Scientist: The starting design is a 63-residue minibinder against a Vibrio thioesterase.

Target: MKITEFIKTFDVRFTDLNAGNHLSNHMFLAYITDHLSCYLNEHGWSLGNIYGYSTLLTEVSIKFKREVFEFDQVTLRISETNIKSRKLSIHFTATVKDKIVATSVHDYSLMKDNRISSISEDVTKLFLI

Starting binder: MASLENQNLQAIQSLLKSVGELIELQDPGKYDYIVILKNNIKIEDGKIYSSWSLEVSKEKKED

Structure prediction before any mutation:
């Protein structure tokens, strides 16, 4: 299964809401991170162990486009990946009823022995689109 | 064990929560809000030091 074919949904719960009665921005981040963790788990890996490397989150950008309310069903997918030198960029898209509610880019480095490593061919294959 | 990933996630969730409250107070129907969180990493003597910075910007909705 390619990473772009790994699509998951979640239902927004009351405990996910902020005081303004929409999905809290930090809960959005939590669900996005979980999506990547689940993809890695489907392939026998984790954020802490991909071929013996751990992930180091170096940058997150999030564009919030629409408010999301209790009982909305959010669909998460990975829309793009890029590997440049020693940086893995993963692009996430969140939709509700086929409308984009947020997009996010997460940049990762891979670490082994407390050193930032080059991204190996084995790791690259997990993220090819 | 508490991994670096978990510690970093908790830190940026706290920062993002604070930003979310500010955005809600400022006309959320008119703008898309862009949040950028950067991890300033320092590795010394086998120890990893991490410090997050945050930038918020907005752009007018295209609709």

How does it sit?

Colleague: Its first strand pairs with the target strand from Thr58 to Phe64, while its helix lies against target His26, Leu29 and Leu57. All structures and binding changes here are computed predictions, not measurements.

Scientist: Take binder substitutions p.Ile34Glu + p.Val35Met. Ile34 touches target Lys63; Val35 pairs with target Ile62 and touches Phe64.

Colleague: That candidate scores below the start. Those contacts persist, but binder Asp32 loses its salt bridge to target Lys65, which may contribute.

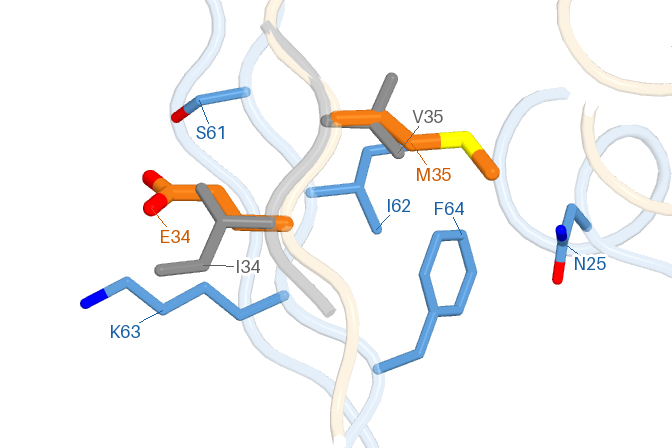
Substitutions p.Ile34Glu + p.Val35Met near target Ile62, Lys63 and Phe64, with old side chains gray, new ones orange and target residues blue. Here and below, any dashes link polar atoms that lie close in one sampled model; the discussion ignores those that don't recur across predictions.

Scientist: What about p.Ile36Glu + p.Ile41Lys? These isoleucines touch target Glu59 and Leu56, respectively.

Colleague: A large predicted loss, with no reliable placement of the binder. Plausibly, glutamate repels target Glu59 and lysine suits the nonpolar Leu56 poorly.

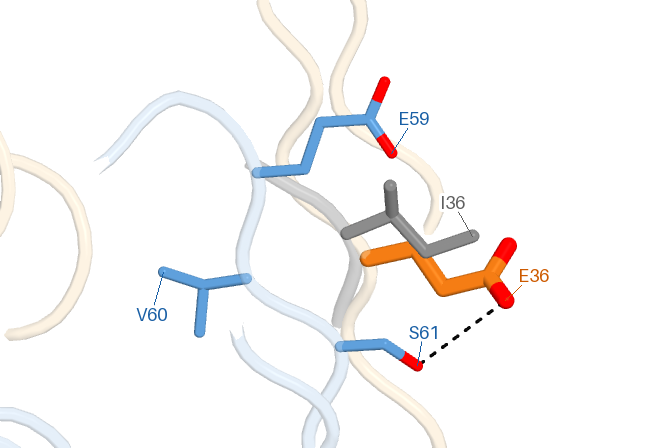
Substitution p.Ile36Glu near target Glu59, Val60 and Ser61.

Scientist: And p.Glu24Lys + p.Ile43Glu? Loop residue Glu24 hydrogen-bonds to target Asn18 and His22; Ile43 grazes target Met111, Asn114 and Ile116.

Colleague: The modelled interaction gets weaker. Glu43 forms salt bridges with target Arg86 and Arg115, but Lys24 only brushes target Ala19. The lost hydrogen bonds may outweigh the new charge pairs.

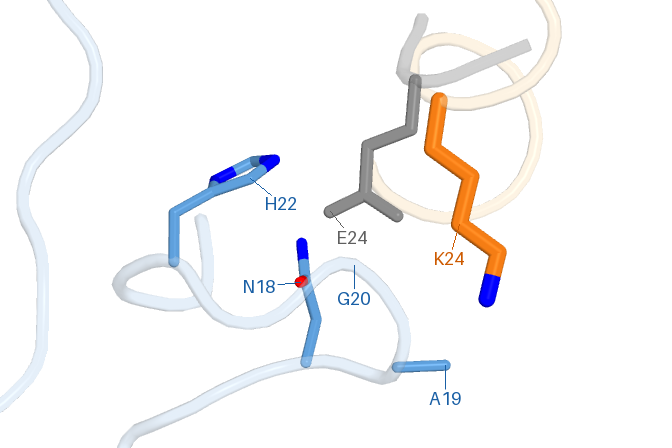
Substitution p.Glu24Lys near target Asn18, Ala19 and His22.

Scientist: How about p.Ile43Asn + p.Lys61Phe? Besides that lightly engaged isoleucine, it replaces a lysine hydrogen-bonded to target Lys65's backbone.

Colleague: It is strongly disfavored by the calculation, and no dependable pose emerges. Phenylalanine's side chain cannot make that bond, though either substitution could be responsible.

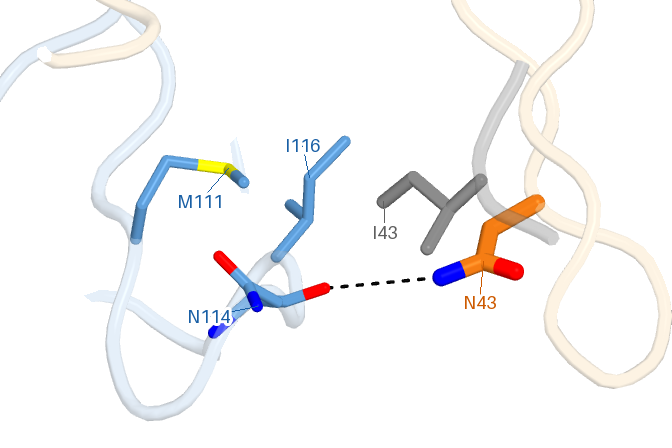
Substitution p.Ile43Asn near target Met111, Asn114 and Ile116.

Scientist: Consider p.Ile12Ala + p.Tyr33Phe. Helix residue Ile12 rests against target Leu29 and Leu57; Tyr33 shares a backbone hydrogen bond with target Phe64.

Colleague: A predicted gain, making this the working design. Ala12 only skims those leucines, Phe33 keeps the backbone bond, and binder Glu5 now reaches target Leu47, Gly48 and Ser54. Perhaps the smaller alanine lets the helix settle differently.

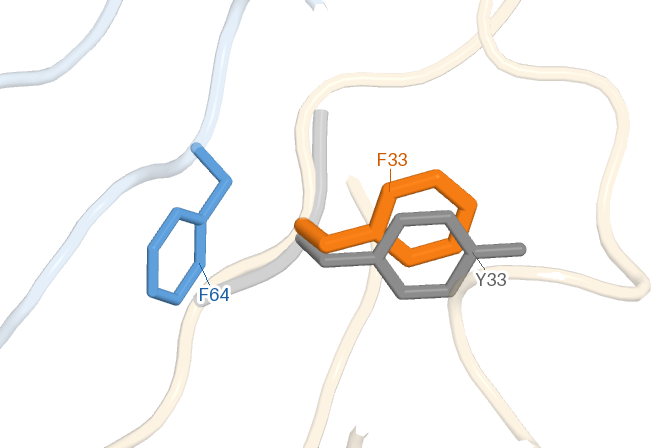
Substitution p.Tyr33Phe beside target Phe64.

Scientist: From there, p.Leu16Arg + p.Leu37Lys? Leu16 sits against target Asn25, His26 and Leu29; Leu37 pairs with and leans on target Val60.

Colleague: It scores far below the working design, with no trustworthy pose. Burying positive charges where nonpolar leucines fitted is probably costly.

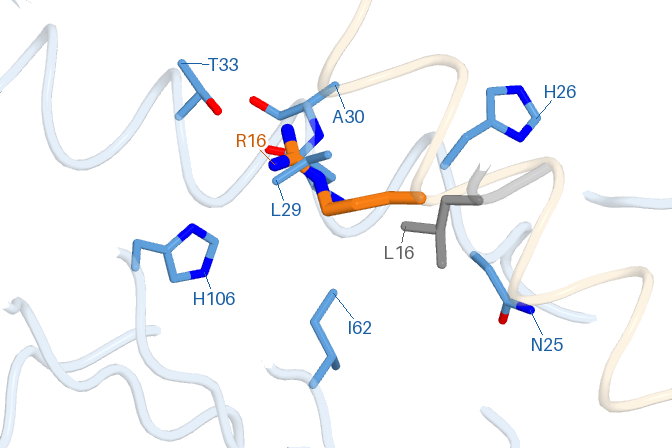
Substitution p.Leu16Arg, laid onto the earlier design's pose, near target Asn25, His26 and Leu29.

Scientist: What of p.Gln13Ser + p.Glu24Gln? Gln13 hydrogen-bonds to target His26's backbone and touches Leu29; Glu24 bonds to target Asn18 and touches His22.

Colleague: The score is about level, so neither is kept. Ser13 makes little contact, while Gln24 hydrogen-bonds to target His22. The effects may be small or may cancel.

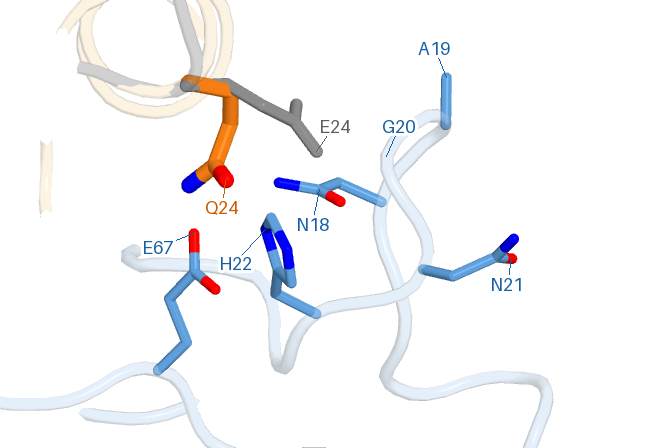
Substitution p.Glu24Gln near target Asn18 and His22.

Scientist: And p.Leu16Met + p.Leu37Phe, at the leucines facing target Leu29 and Val60?

Colleague: The modelled interaction gets much weaker. Met16 trades target Leu29 for Ile62; Phe37 keeps its backbone bond to target Val60 but loses the packing. Shape apparently matters here as well as hydrophobicity.

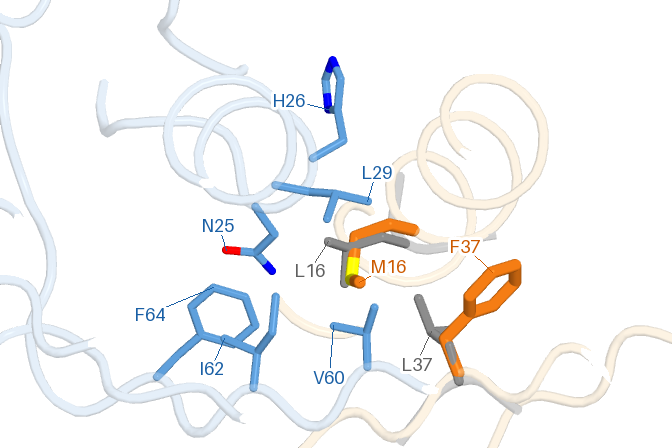
Substitutions p.Leu16Met + p.Leu37Phe near target Leu29, Val60 and Ile62.

Scientist: Consider p.Glu5Thr + p.Pro28Phe. Glu5 touches target Leu47 and Gly48 and hydrogen-bonds to Ser54; loop residue Pro28 meets target Glu67.

Colleague: This scores above the working design and replaces it. Thr5 touches target Leu47 and bonds to Thr55's backbone, while Phe28 spreads along target Phe64 through Glu67. Both the short polar group and the broad ring could help.

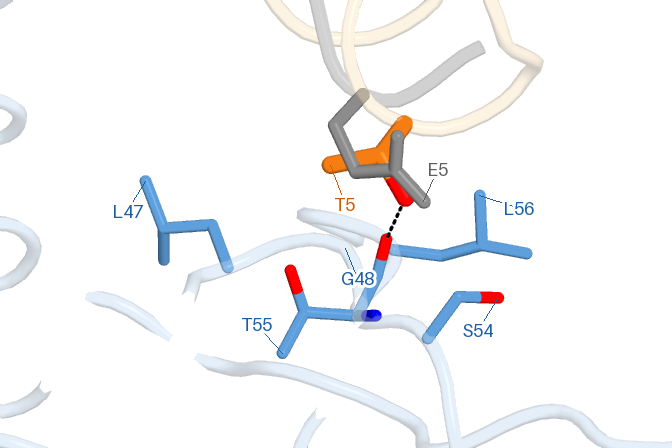
Substitution p.Glu5Thr near target Leu47, Ser54 and Thr55.

Scientist: Then p.Thr5Asn + p.Ile43Glu? Thr5 has those contacts, and Ile43 now lies against target Arg115 and Ile116.

Colleague: It is inferior by the score. Asn5 bonds to target Leu47's backbone instead, and Glu43 pairs with target Arg86. That salt bridge may not repay the loss of threonine's packing.

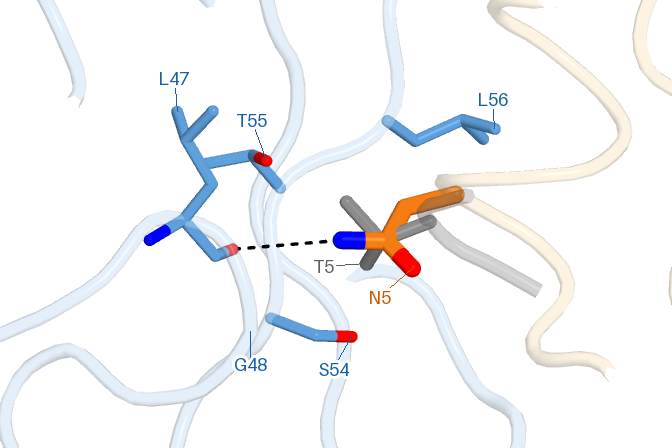
Substitution p.Thr5Asn near target Leu47 and Thr55.

Scientist: How about p.Leu16His + p.Leu25Asn? Leu16 touches target His26 and Leu29; binder Leu25 has no consistent partner.

Colleague: A predicted loss. His16 adds target Asn25, Ile62 and Phe64, while binder Asn25 grazes target Gly20. A polar ring may suit this largely nonpolar patch poorly.

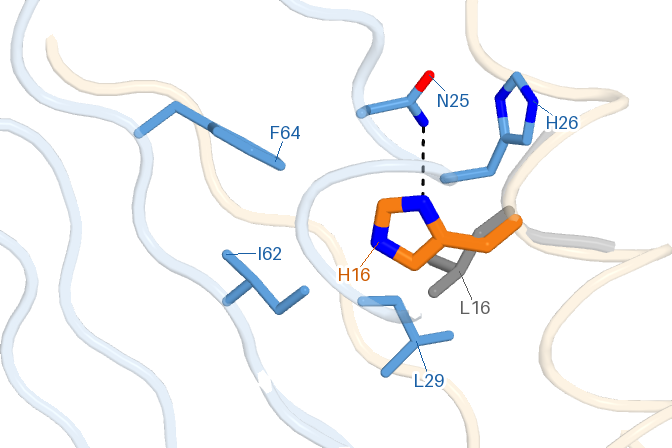
Substitution p.Leu16His near target His26, Leu29 and Phe64.

Scientist: And p.Thr5Asn + p.Leu16Trp, replacing the residues against target Thr55 and Leu29?

Colleague: The calculation disfavors it. Asn5 hydrogen-bonds to target Thr55, and Trp16 reaches the same residues histidine did. Crowding or lost threonine packing might explain why broader contact doesn't pay.

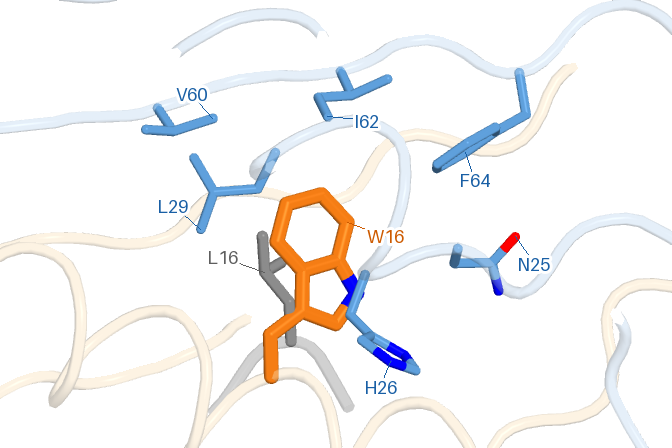
Substitution p.Leu16Trp near target Leu29, Ile62 and Phe64.

Scientist: What about p.Lys17Ser + p.Phe33Leu? Lys17 touches target His26; Phe33 pairs with target Phe64's backbone.

Colleague: Essentially no predicted change, and the working design stays. Both contacts survive, and Leu33 also nestles against target Phe64, suggesting neither original side chain is essential.

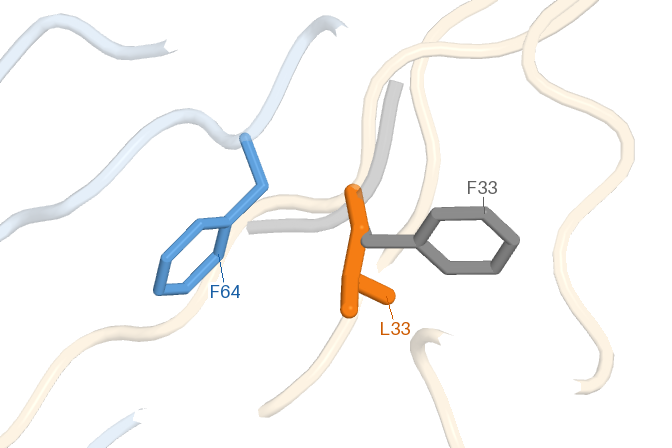
Substitution p.Phe33Leu beside target Phe64.

Scientist: Take p.Phe33Tyr + p.Ile36Thr. Phe33 has that backbone bond, and Ile36 currently touches target Ser61.

Colleague: The candidate scores about the same and isn't kept. Tyr33 preserves the pairing; Thr36 touches target Glu59 and hydrogen-bonds to Ser61, perhaps merely replacing a bond to water.

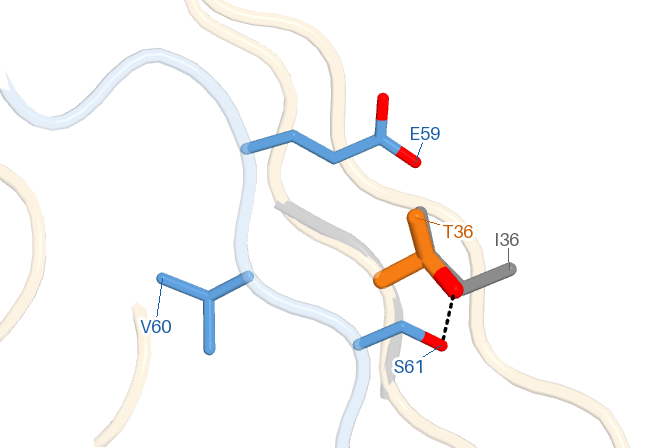
Substitution p.Ile36Thr near target Glu59 and Ser61.

Scientist: And p.Met1Ser + p.Gln13Ile? Met1 has no stable contact; Gln13 now touches target Leu29 and Ala30.

Colleague: It is superior by the score, and both carry forward. Ser1's backbone bonds to target Ser54, and Ile13 covers target His26, Leu29 and Ala30. Isoleucine plausibly suits that helix face, though the contributions aren't separated.

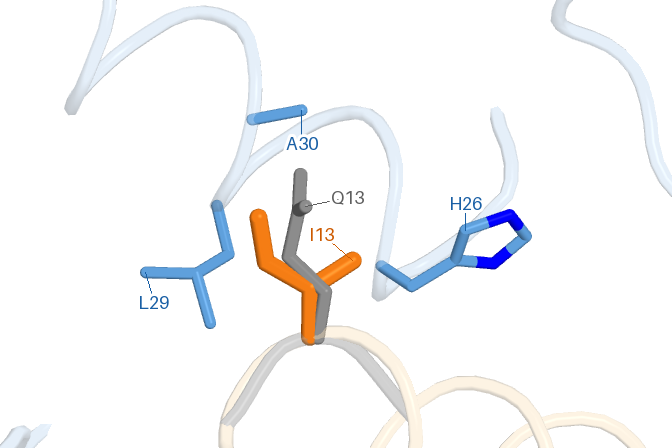
Substitution p.Gln13Ile near target His26, Leu29 and Ala30.

Scientist: What of p.Leu25Met + p.Phe33Tyr? Both current residues meet target Phe64, by packing and backbone pairing respectively.

Colleague: The modelled interaction is about unchanged, so neither is adopted. Met25 adds target Asn25 and Tyr33 keeps the pairing, which probably depends little on the side chain.

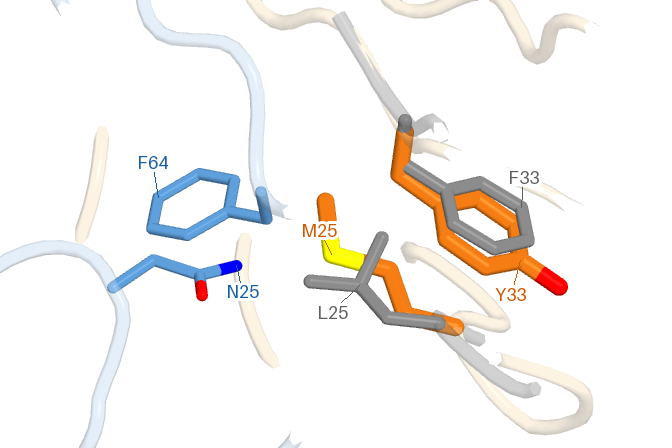
Substitutions p.Leu25Met + p.Phe33Tyr near target Asn25 and Phe64.

Scientist: How about p.Leu16Ala + p.Trp52Phe? Leu16 touches target Asn25, His26 and Leu29; Trp52, on the second strand, touches target Leu57 and Thr58.

Colleague: It scores below the working design. Ala16 retains only target His26, and Phe52 only target Leu57, so the smaller side chains probably leave gaps.

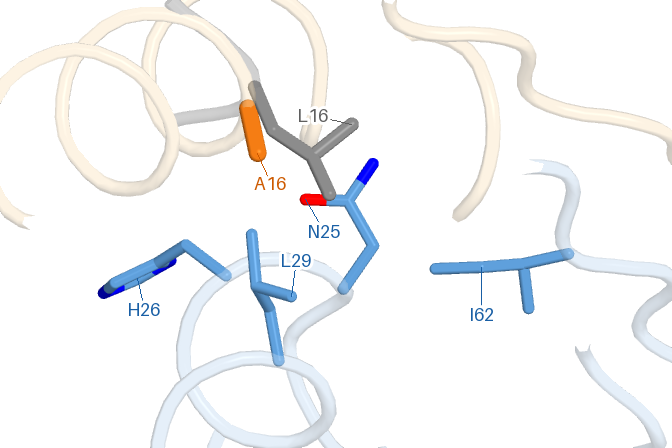
Substitution p.Leu16Ala near target Asn25, His26 and Leu29.

Scientist: Which design comes out best overall?

Colleague: The one carrying p.Met1Ser + p.Glu5Thr + p.Ile12Ala + p.Gln13Ile + p.Pro28Phe + p.Tyr33Phe. It scores far above the start, with a confidently predicted interface.

Its sequence: SASLTNQNLQAAISLLKSVGELIELQDFGKYDFIVILKNNIKIEDGKIYSSWSLEVSKEKKED

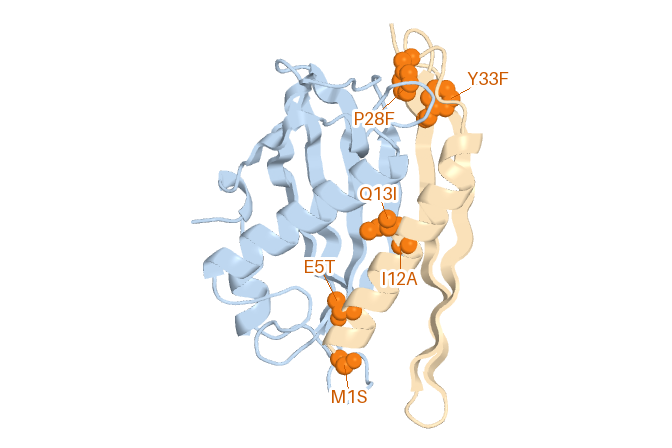
The whole final complex, with the target pale blue, the binder pale orange and side chains that differ from the start as orange spheres.

Scientist: So what does this target want from a binder?

Colleague: The predictions favor a paired strand backed by a closely fitting helix. Binder positions 33, 35, 37 and 39 make backbone bonds to target Phe64, Ile62, Val60 and Thr58. Position 33 tolerates phenylalanine, tyrosine or leucine, whereas every candidate replacing binder Leu16 or Leu37 scores lower.

Around that core, they favor binder Ser1 and a short, hydrogen-bonding Thr5 near target Ser54 and Thr55, a small Ala12 and nonpolar Ile13 facing the target helix, and an aromatic Phe28 along target Phe64 through Glu67. Substitutions come in pairs, so each individual preference is an inference.

They argue against charges at binder positions 16, 36, 37 and 41, against resizing the core leucines, and against assuming that an added salt bridge or a wider contact patch improves a design.